# Designing a minibinder for a putative Gorganvirus tail assembly chaperone

Target, the putative tail assembly chaperone from Gorganvirus: MNISKLSNALGALVKDDTKWLTISDSFKLCVGRLSVESQVYNSRMSDWVSKNKQVDQEFFNNIYAYVINEDTVSFISEVLIIDWDLIDDDGKKVKFTSKGIKEILEHPSLGVPICTRVLQFAMLGENFNAKWEDKIVKNS

Starting binder: SFAEEVFEIFVELVRESGGDIEEMVKKLEEKDISDEMKLAVIKLLVYFQNNPKYFREMIEIVKKFEEQ

Folding the sequences together gives this model.
């Protein structure tokens, strides 16, 4: 078995909890893997559920309410988005804040495409495959 | 209606994927539909990922309807 095949197999078994998603040259999001196998997800989901306990009842009883529910922005911003790398017009980094990401996700033209992109990215486990070759090099 | 379109896309994804949610997400990504429609469908997939009993029940309903 060659090292490359072993590295790929290990990456699929031991996935990262977060990965960076590029939205544009000046805007990147650190996105958490949407999986109960992720410690980051479990911790943030636990906090989110405790704030939104009535949502669990509505998920169970009313699927259409979930589909059109505005809690999607709250879920994405508070559970899935960990950080950002945002560069302003002057080339300076903008500090990540929970309020800031919510404002972007609530933006009438930017919000929906970004929410869609983040959810699609977070749901695919293969996007979070670890790169063991990089980890080995860095730790040597 | 919008809700009917969301459901029709969901059924289509079930047919194309055999009910594998990650495969459904990949195929949804490829569809030539609005971001609003994609968001509505993927929110439904998130719900079913978190509620596997209801997802299995929905899949069985879709498959039985198709067999008749």

All structures and changes in binding described here come from computation, not experiment.

## Lysine 26 to leucine, glutamate 29 to leucine

Q: What happens when these two charged residues in the binder's helix 2 become hydrophobic?

A: Computed binding goes down sharply, so the starting design remains the current lead. Lys26 lay against target Leu124 and formed a salt bridge with Glu126, while Glu29 touched target Gln120. The mutant has no reliable pose, but leucine cannot pair with Glu126, which may contribute.

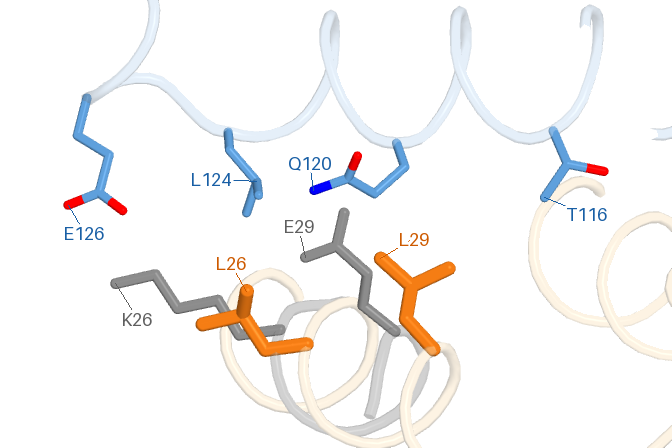
Lysine 26 to leucine and glutamate 29 to leucine, with old side chains gray, new ones orange, and target Thr116, Gln120, Leu124 and Glu126 blue. Dashes in these pictures mark polar contacts in a single prediction; a bond that most other predictions lack is treated as absent in the text.

## Glutamate 22 to proline, lysine 38 to arginine

Q: How does the binder fare with these substitutions in helices 2 and 3?

A: The pair is predicted to be harmful. Glu22 rested on target Leu124 and hydrogen-bonded to the Gly125 backbone; proline only grazes Leu124. Arg38 meets target Thr116 more fully than lysine did, but binder Asp35 loses its backbone hydrogen bond to that threonine. The losses apparently outweigh the gains.

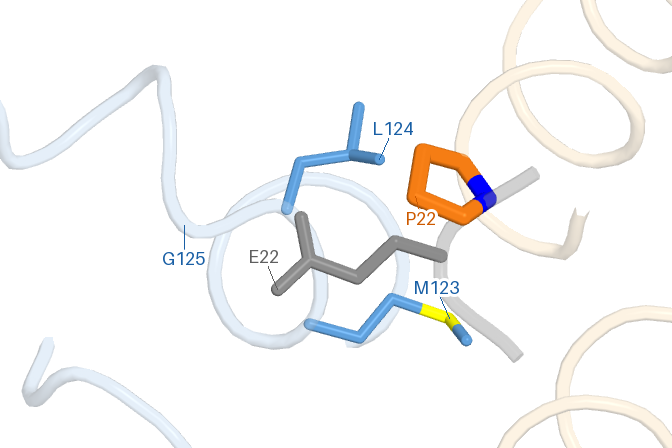
Glutamate 22 to proline, with target Met123, Leu124 and Gly125.

## Leucine 44 to alanine, leucine 45 to serine

Q: What follows from shrinking these neighbors in helix 3?

A: This mutant is predicted to bind more weakly. Leu44 covered target Ile63 and Val67, which alanine no longer reaches. Ser45, like the leucine before it, just brushes target Met123, and binder Ile42 loses touch with that methionine. Reduced hydrophobic burial is a plausible cause.

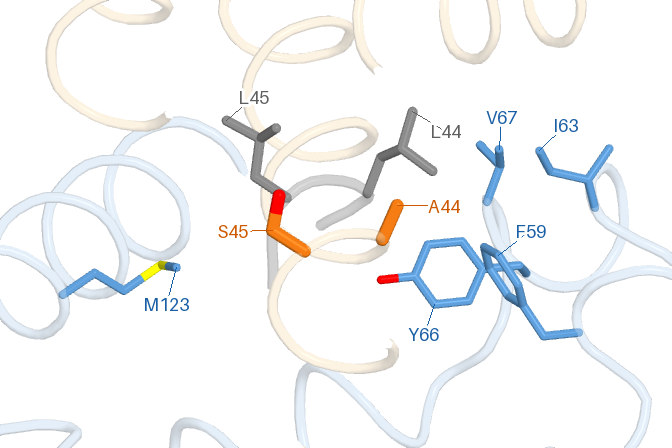
Leucine 44 to alanine and leucine 45 to serine, with target Phe59, Ile63, Tyr66, Val67 and Met123.

## Glutamate 22 to leucine, leucine 44 to phenylalanine

Q: What do a leucine in helix 2 and an aromatic ring in helix 3 do together?

A: They are predicted to be deleterious. Phe44 keeps leucine's contacts with target Ile63 and Val67. Leu22, however, only skims target Met123 and Leu124 and lacks glutamate's hydrogen bond to Gly125, making it the likelier source of the decline.

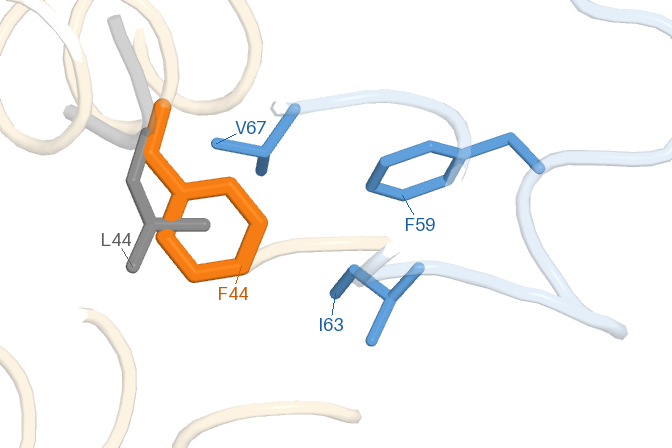
Leucine 44 to phenylalanine, with target Phe59, Ile63 and Val67.

## Lysine 26 to arginine, leucine 39 to arginine

Q: How does binding respond to these arginines in helices 2 and 3?

A: The combination is predicted to be severely damaging, and no dependable pose emerges. Arg26 preserves the charge that paired with target Glu126. Leu39 sat against target Val112 and Cys115, so forcing a charge into that nonpolar patch seems the greater problem.

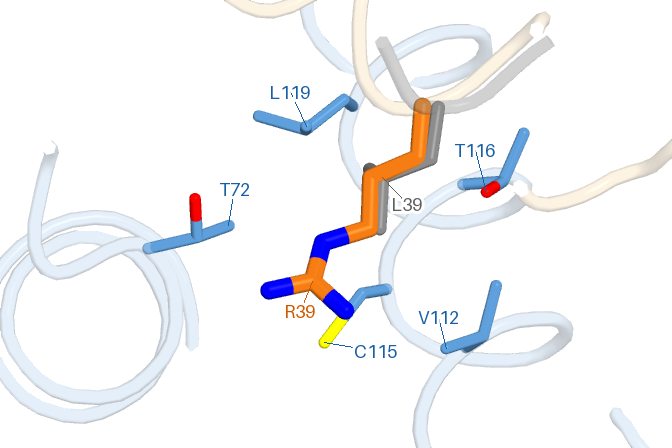
Leucine 39 to arginine, with target Thr72, Val112, Cys115, Thr116 and Leu119.

## Leucine 28 to isoleucine, tyrosine 54 to leucine

Q: What is the effect of these substitutions in helices 2 and 4?

A: Computed binding goes down. Leu28 grazed target Gln120 and Tyr54 leaned on target Phe60; neither replacement holds a steady contact. The binder's hydrogen bonds to target Gly125 and Thr116 also vanish, suggesting a disturbance beyond the substituted sites.

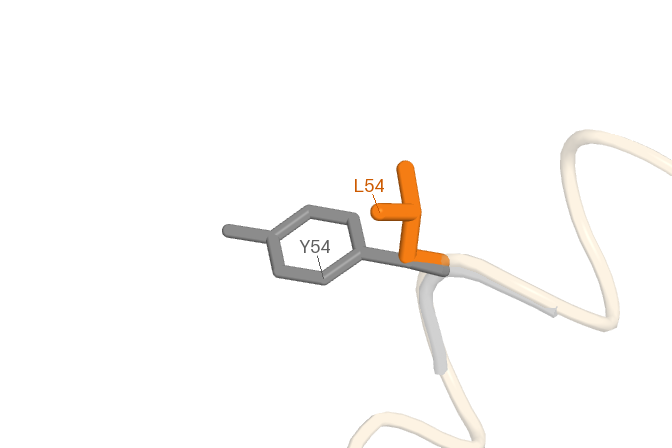
Tyrosine 54 to leucine, with the old binder laid onto the new pose and no target residue near enough to draw.

## Leucine 44 to phenylalanine, asparagine 50 to leucine

Q: How does this pair in helix 3 perform?

A: It is predicted to be advantageous, and the mutant becomes the current lead. Asn50 hardly reached target Tyr41, whereas Leu50 settles against Leu34 in a target loop, and binder Gln49 gains a hydrogen bond to the Leu34 backbone. Phe44 makes no steady contact in this model. The gain probably comes from the loop, though neither substitution is tested alone.

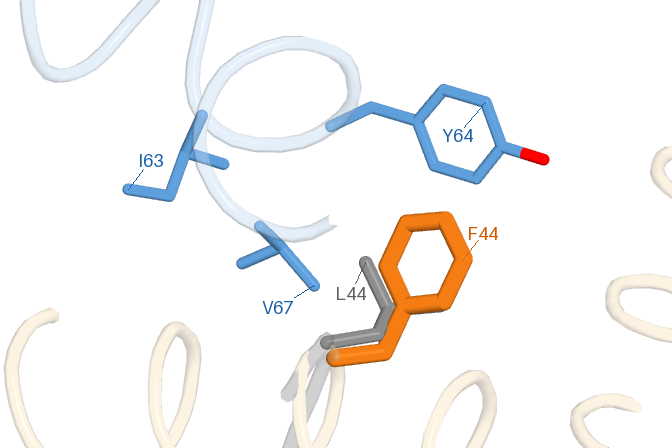
Leucine 44 to phenylalanine, with target Ile63, Tyr64 and Val67.

## Glutamate 22 to phenylalanine, glutamate 29 to asparagine

Q: What happens when helix 2 gives up these acidic residues?

A: Weaker binding is predicted than for the current lead. Asn29 keeps contact with target Gln120 and adds a hydrogen bond to it. Phe22 only brushes target Met123 and Leu124 and cannot replace glutamate's bond to Gly125, so hydrophobic bulk seems a poor substitute here.

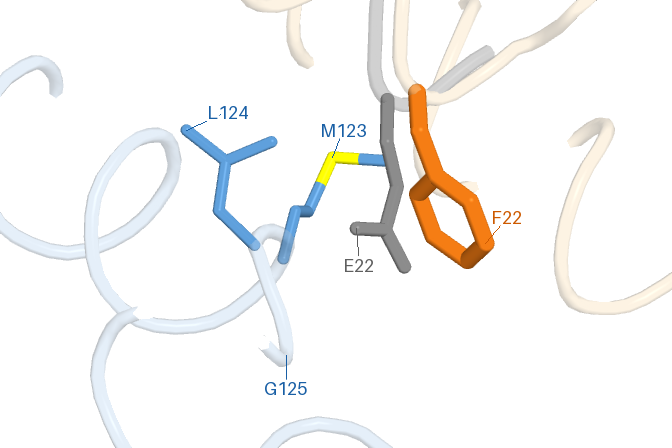
Glutamate 22 to phenylalanine, with target Met123, Leu124 and Gly125.

## Alanine 3 to leucine, valine 25 to threonine

Q: What comes of a larger residue in helix 1 and a more polar one in helix 2?

A: Together they are predicted to be harmful. Ala3 touched target Tyr64, but leucine finds no lasting contact. Val25 nestled among target Gln120, Met123 and Leu124, and threonine loses Met123. Its hydroxyl may suit this largely nonpolar site less than valine's methyl does.

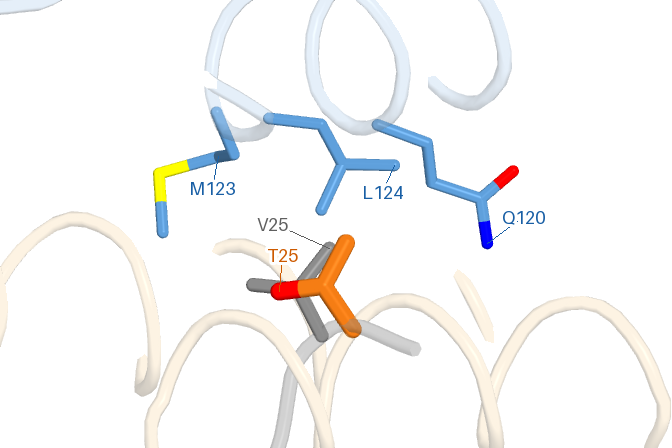
Valine 25 to threonine, with target Gln120, Met123 and Leu124.

## Lysine 38 to phenylalanine, valine 46 to serine

Q: What results from enlarging one helix 3 residue and making another polar?

A: Computed binding falls steeply. Phe38 lies against target Thr116 and Gln120, where lysine only grazed Thr116. But Val46 bridged target Leu34 and Met123, and serine retains only Met123. Binder Lys43 also loses its hold on target Val67. Giving up a hydrophobic bridge may cost more than the ring adds.

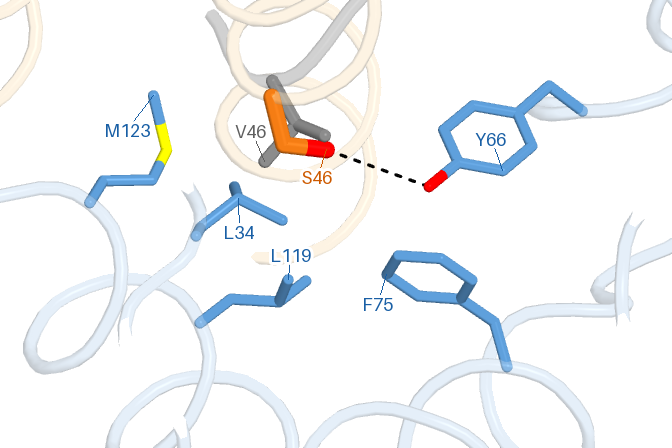
Valine 46 to serine, with target Leu34, Tyr66, Phe75, Leu119 and Met123.

## Isoleucine 42 to valine, glutamine 49 to arginine

Q: How does a mutant with these helix 3 substitutions compare?

A: It is predicted to bind more tightly and takes over as the current lead. Val42 keeps isoleucine's contacts with target Leu119 and Gln120 but not Met123. Arg49, like glutamine, rests on Met123 and hydrogen-bonds to the target's Leu34 backbone, and it also bonds to the Met123 backbone. Its long reach and hydrogen-bond donors may explain the gain, although valine could contribute.

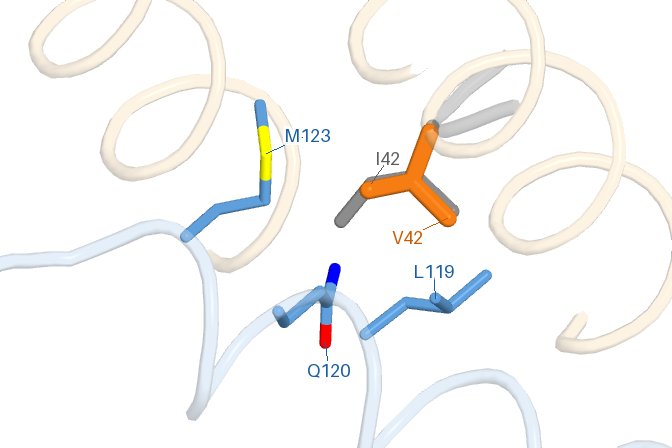
Isoleucine 42 to valine, with target Leu119, Gln120 and Met123.

## Valine 25 to arginine, aspartate 35 to glutamate

Q: What do these longer side chains in helices 2 and 3 bring?

A: They are predicted to be highly deleterious, leaving no trustworthy pose. Asp35 touched target Pro113 and bonded through its backbone to Thr116, and glutamate is a modest change. More likely, arginine is too large and charged for valine's place among target Gln120, Met123 and Leu124.

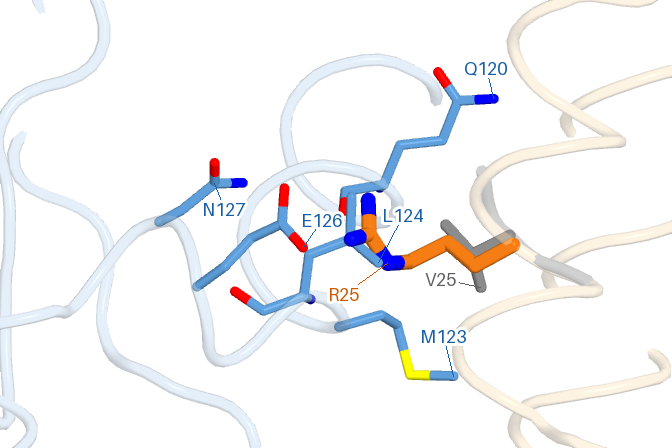
Valine 25 to arginine, laid onto the earlier pose, with target Gln120, Met123, Leu124, Glu126 and Asn127.

## Phenylalanine 2 to serine, tyrosine 47 to glutamate

Q: What happens when helices 1 and 3 each trade a ring for a polar group?

A: The trade is predicted to be damaging. Ser2 loses phenylalanine's faint contact with target Val67. Tyr47 lay among target Phe59, Phe60 and Tyr66, with hydrogen bonds to the latter two; glutamate instead touches Ala65 and bonds to Asn69. That probably does not repay the lost aromatic packing.

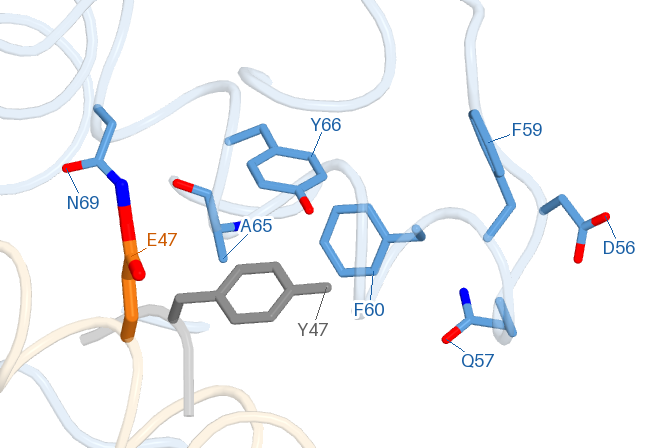
Tyrosine 47 to glutamate, with target Asp56, Gln57, Phe59, Phe60, Ala65, Tyr66 and Asn69.

## Glutamate 22 to aspartate, glutamate 29 to alanine

Q: How does shortening these helix 2 side chains affect binding?

A: Computed binding drops. Asp22 still touches target Leu124 but misses the Gly125 backbone, and Ala29 scarcely reaches target Gln120. Glutamate's length may matter at either site.

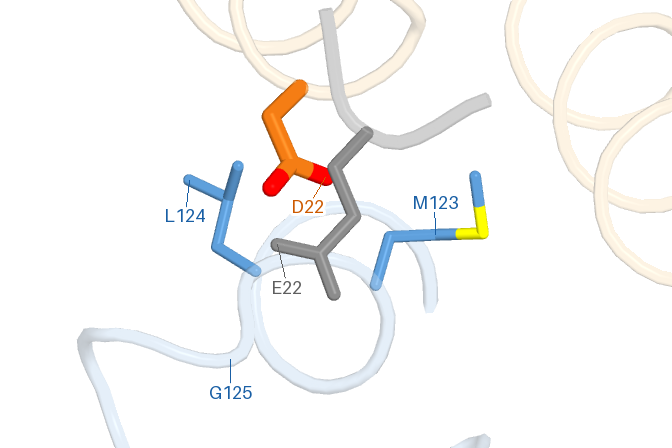
Glutamate 22 to aspartate, with target Met123, Leu124 and Gly125.

## Aspartate 35 to phenylalanine, arginine 49 to valine

Q: What follows when these charged helix 3 residues turn hydrophobic?

A: The mutant is predicted to bind far more weakly. Phe35 preserves aspartate's contact with target Pro113 and the backbone bond to Thr116. Val49 only grazes target Met123 and forfeits arginine's hydrogen bonds to the Leu34 and Met123 backbones, the more probable cause.

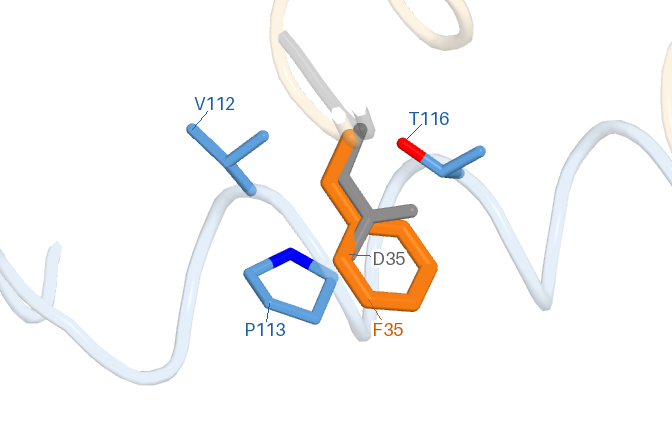
Aspartate 35 to phenylalanine, with target Val112, Pro113 and Thr116.

## Lysine 26 to arginine, leucine 50 to phenylalanine

Q: What is the outcome of these substitutions in helices 2 and 3?

A: They are predicted to be beneficial, making this mutant the current lead. Arg26 keeps lysine's contact with target Leu124 and salt bridge to Glu126. Leu50 had come to only skim target Leu34 and Tyr41, while the larger Phe50 sits firmly on Leu34, which may help. The pose also shifts, shedding contacts with target Ile63, Tyr64 and Val67, so credit is uncertain.

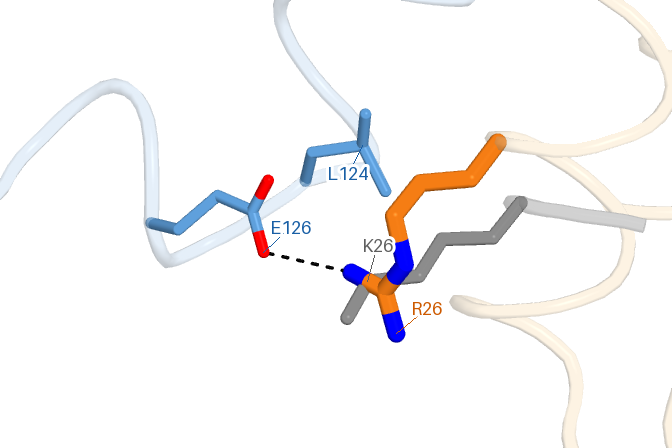
Lysine 26 to arginine, with target Leu124 and Glu126.

## Glutamate 29 to leucine, lysine 43 to leucine

Q: How does the binder fare with these leucines in helices 2 and 3?

A: The pair is predicted to be very harmful. Leu29 still meets target Gln120. Lys43 lay along target Ile68 and Thr72, hydrogen-bonding to the threonine; leucine turns to Val67 and Leu119, and the pose shifts. Losing that polar anchor may be responsible, though Leu29 also appeared in the first mutant's steep decline.

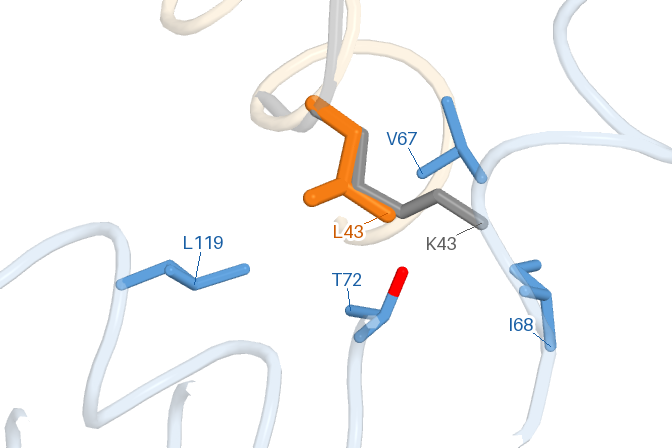
Lysine 43 to leucine, with the old binder laid onto the new pose and target Val67, Ile68, Thr72 and Leu119 drawn.

## The final design

The best design carries Arg26, Val42, Phe44, Arg49 and Phe50. It is predicted to bind much more tightly than the starting binder, with a confidently modelled interface.

Final sequence: SFAEEVFEIFVELVRESGGDIEEMVRKLEEKDISDEMKLAVVKFLVYFRFNPKYFREMIEIVKKFEEQ

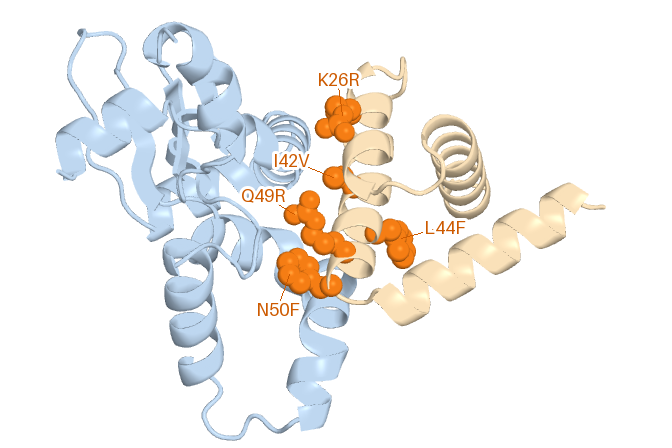
The final complex, with the target pale blue, the binder pale orange and side chains that differ from the start as orange spheres.

## What this target wants from a binder

Because substitutions came in pairs, each position's role is an inference. The predictions favor a hydrophobic center on binder helices 2 and 3: Val25 against target Met123 and Leu124, Leu39 against Val112 and Cys115, Val42 against Leu119, and Val46 between Leu34 and Met123. They also favor a large nonpolar residue at binder position 50, on target Leu34, and an aromatic Tyr47, finally beside target Tyr64 and Ala65.

Around this center, they favor long polar side chains: a positive residue at 26 for target Glu126, Lys43 for Thr72, and Arg49 for the Leu34 and Met123 backbones. Binder Asp35 adds a backbone bond to target Thr116. Glutamate remains preferred at 22 and 29, beside target Leu124 and Gln120, although in the final pose Glu22 lacks its bond to Gly125 and nears the like-charged Glu126.

The predictions argue against charged or polar residues at binder positions 25, 39 and 46, removing the ring at 47, and replacing the polar anchors at 26, 43 and 49 with hydrophobic side chains.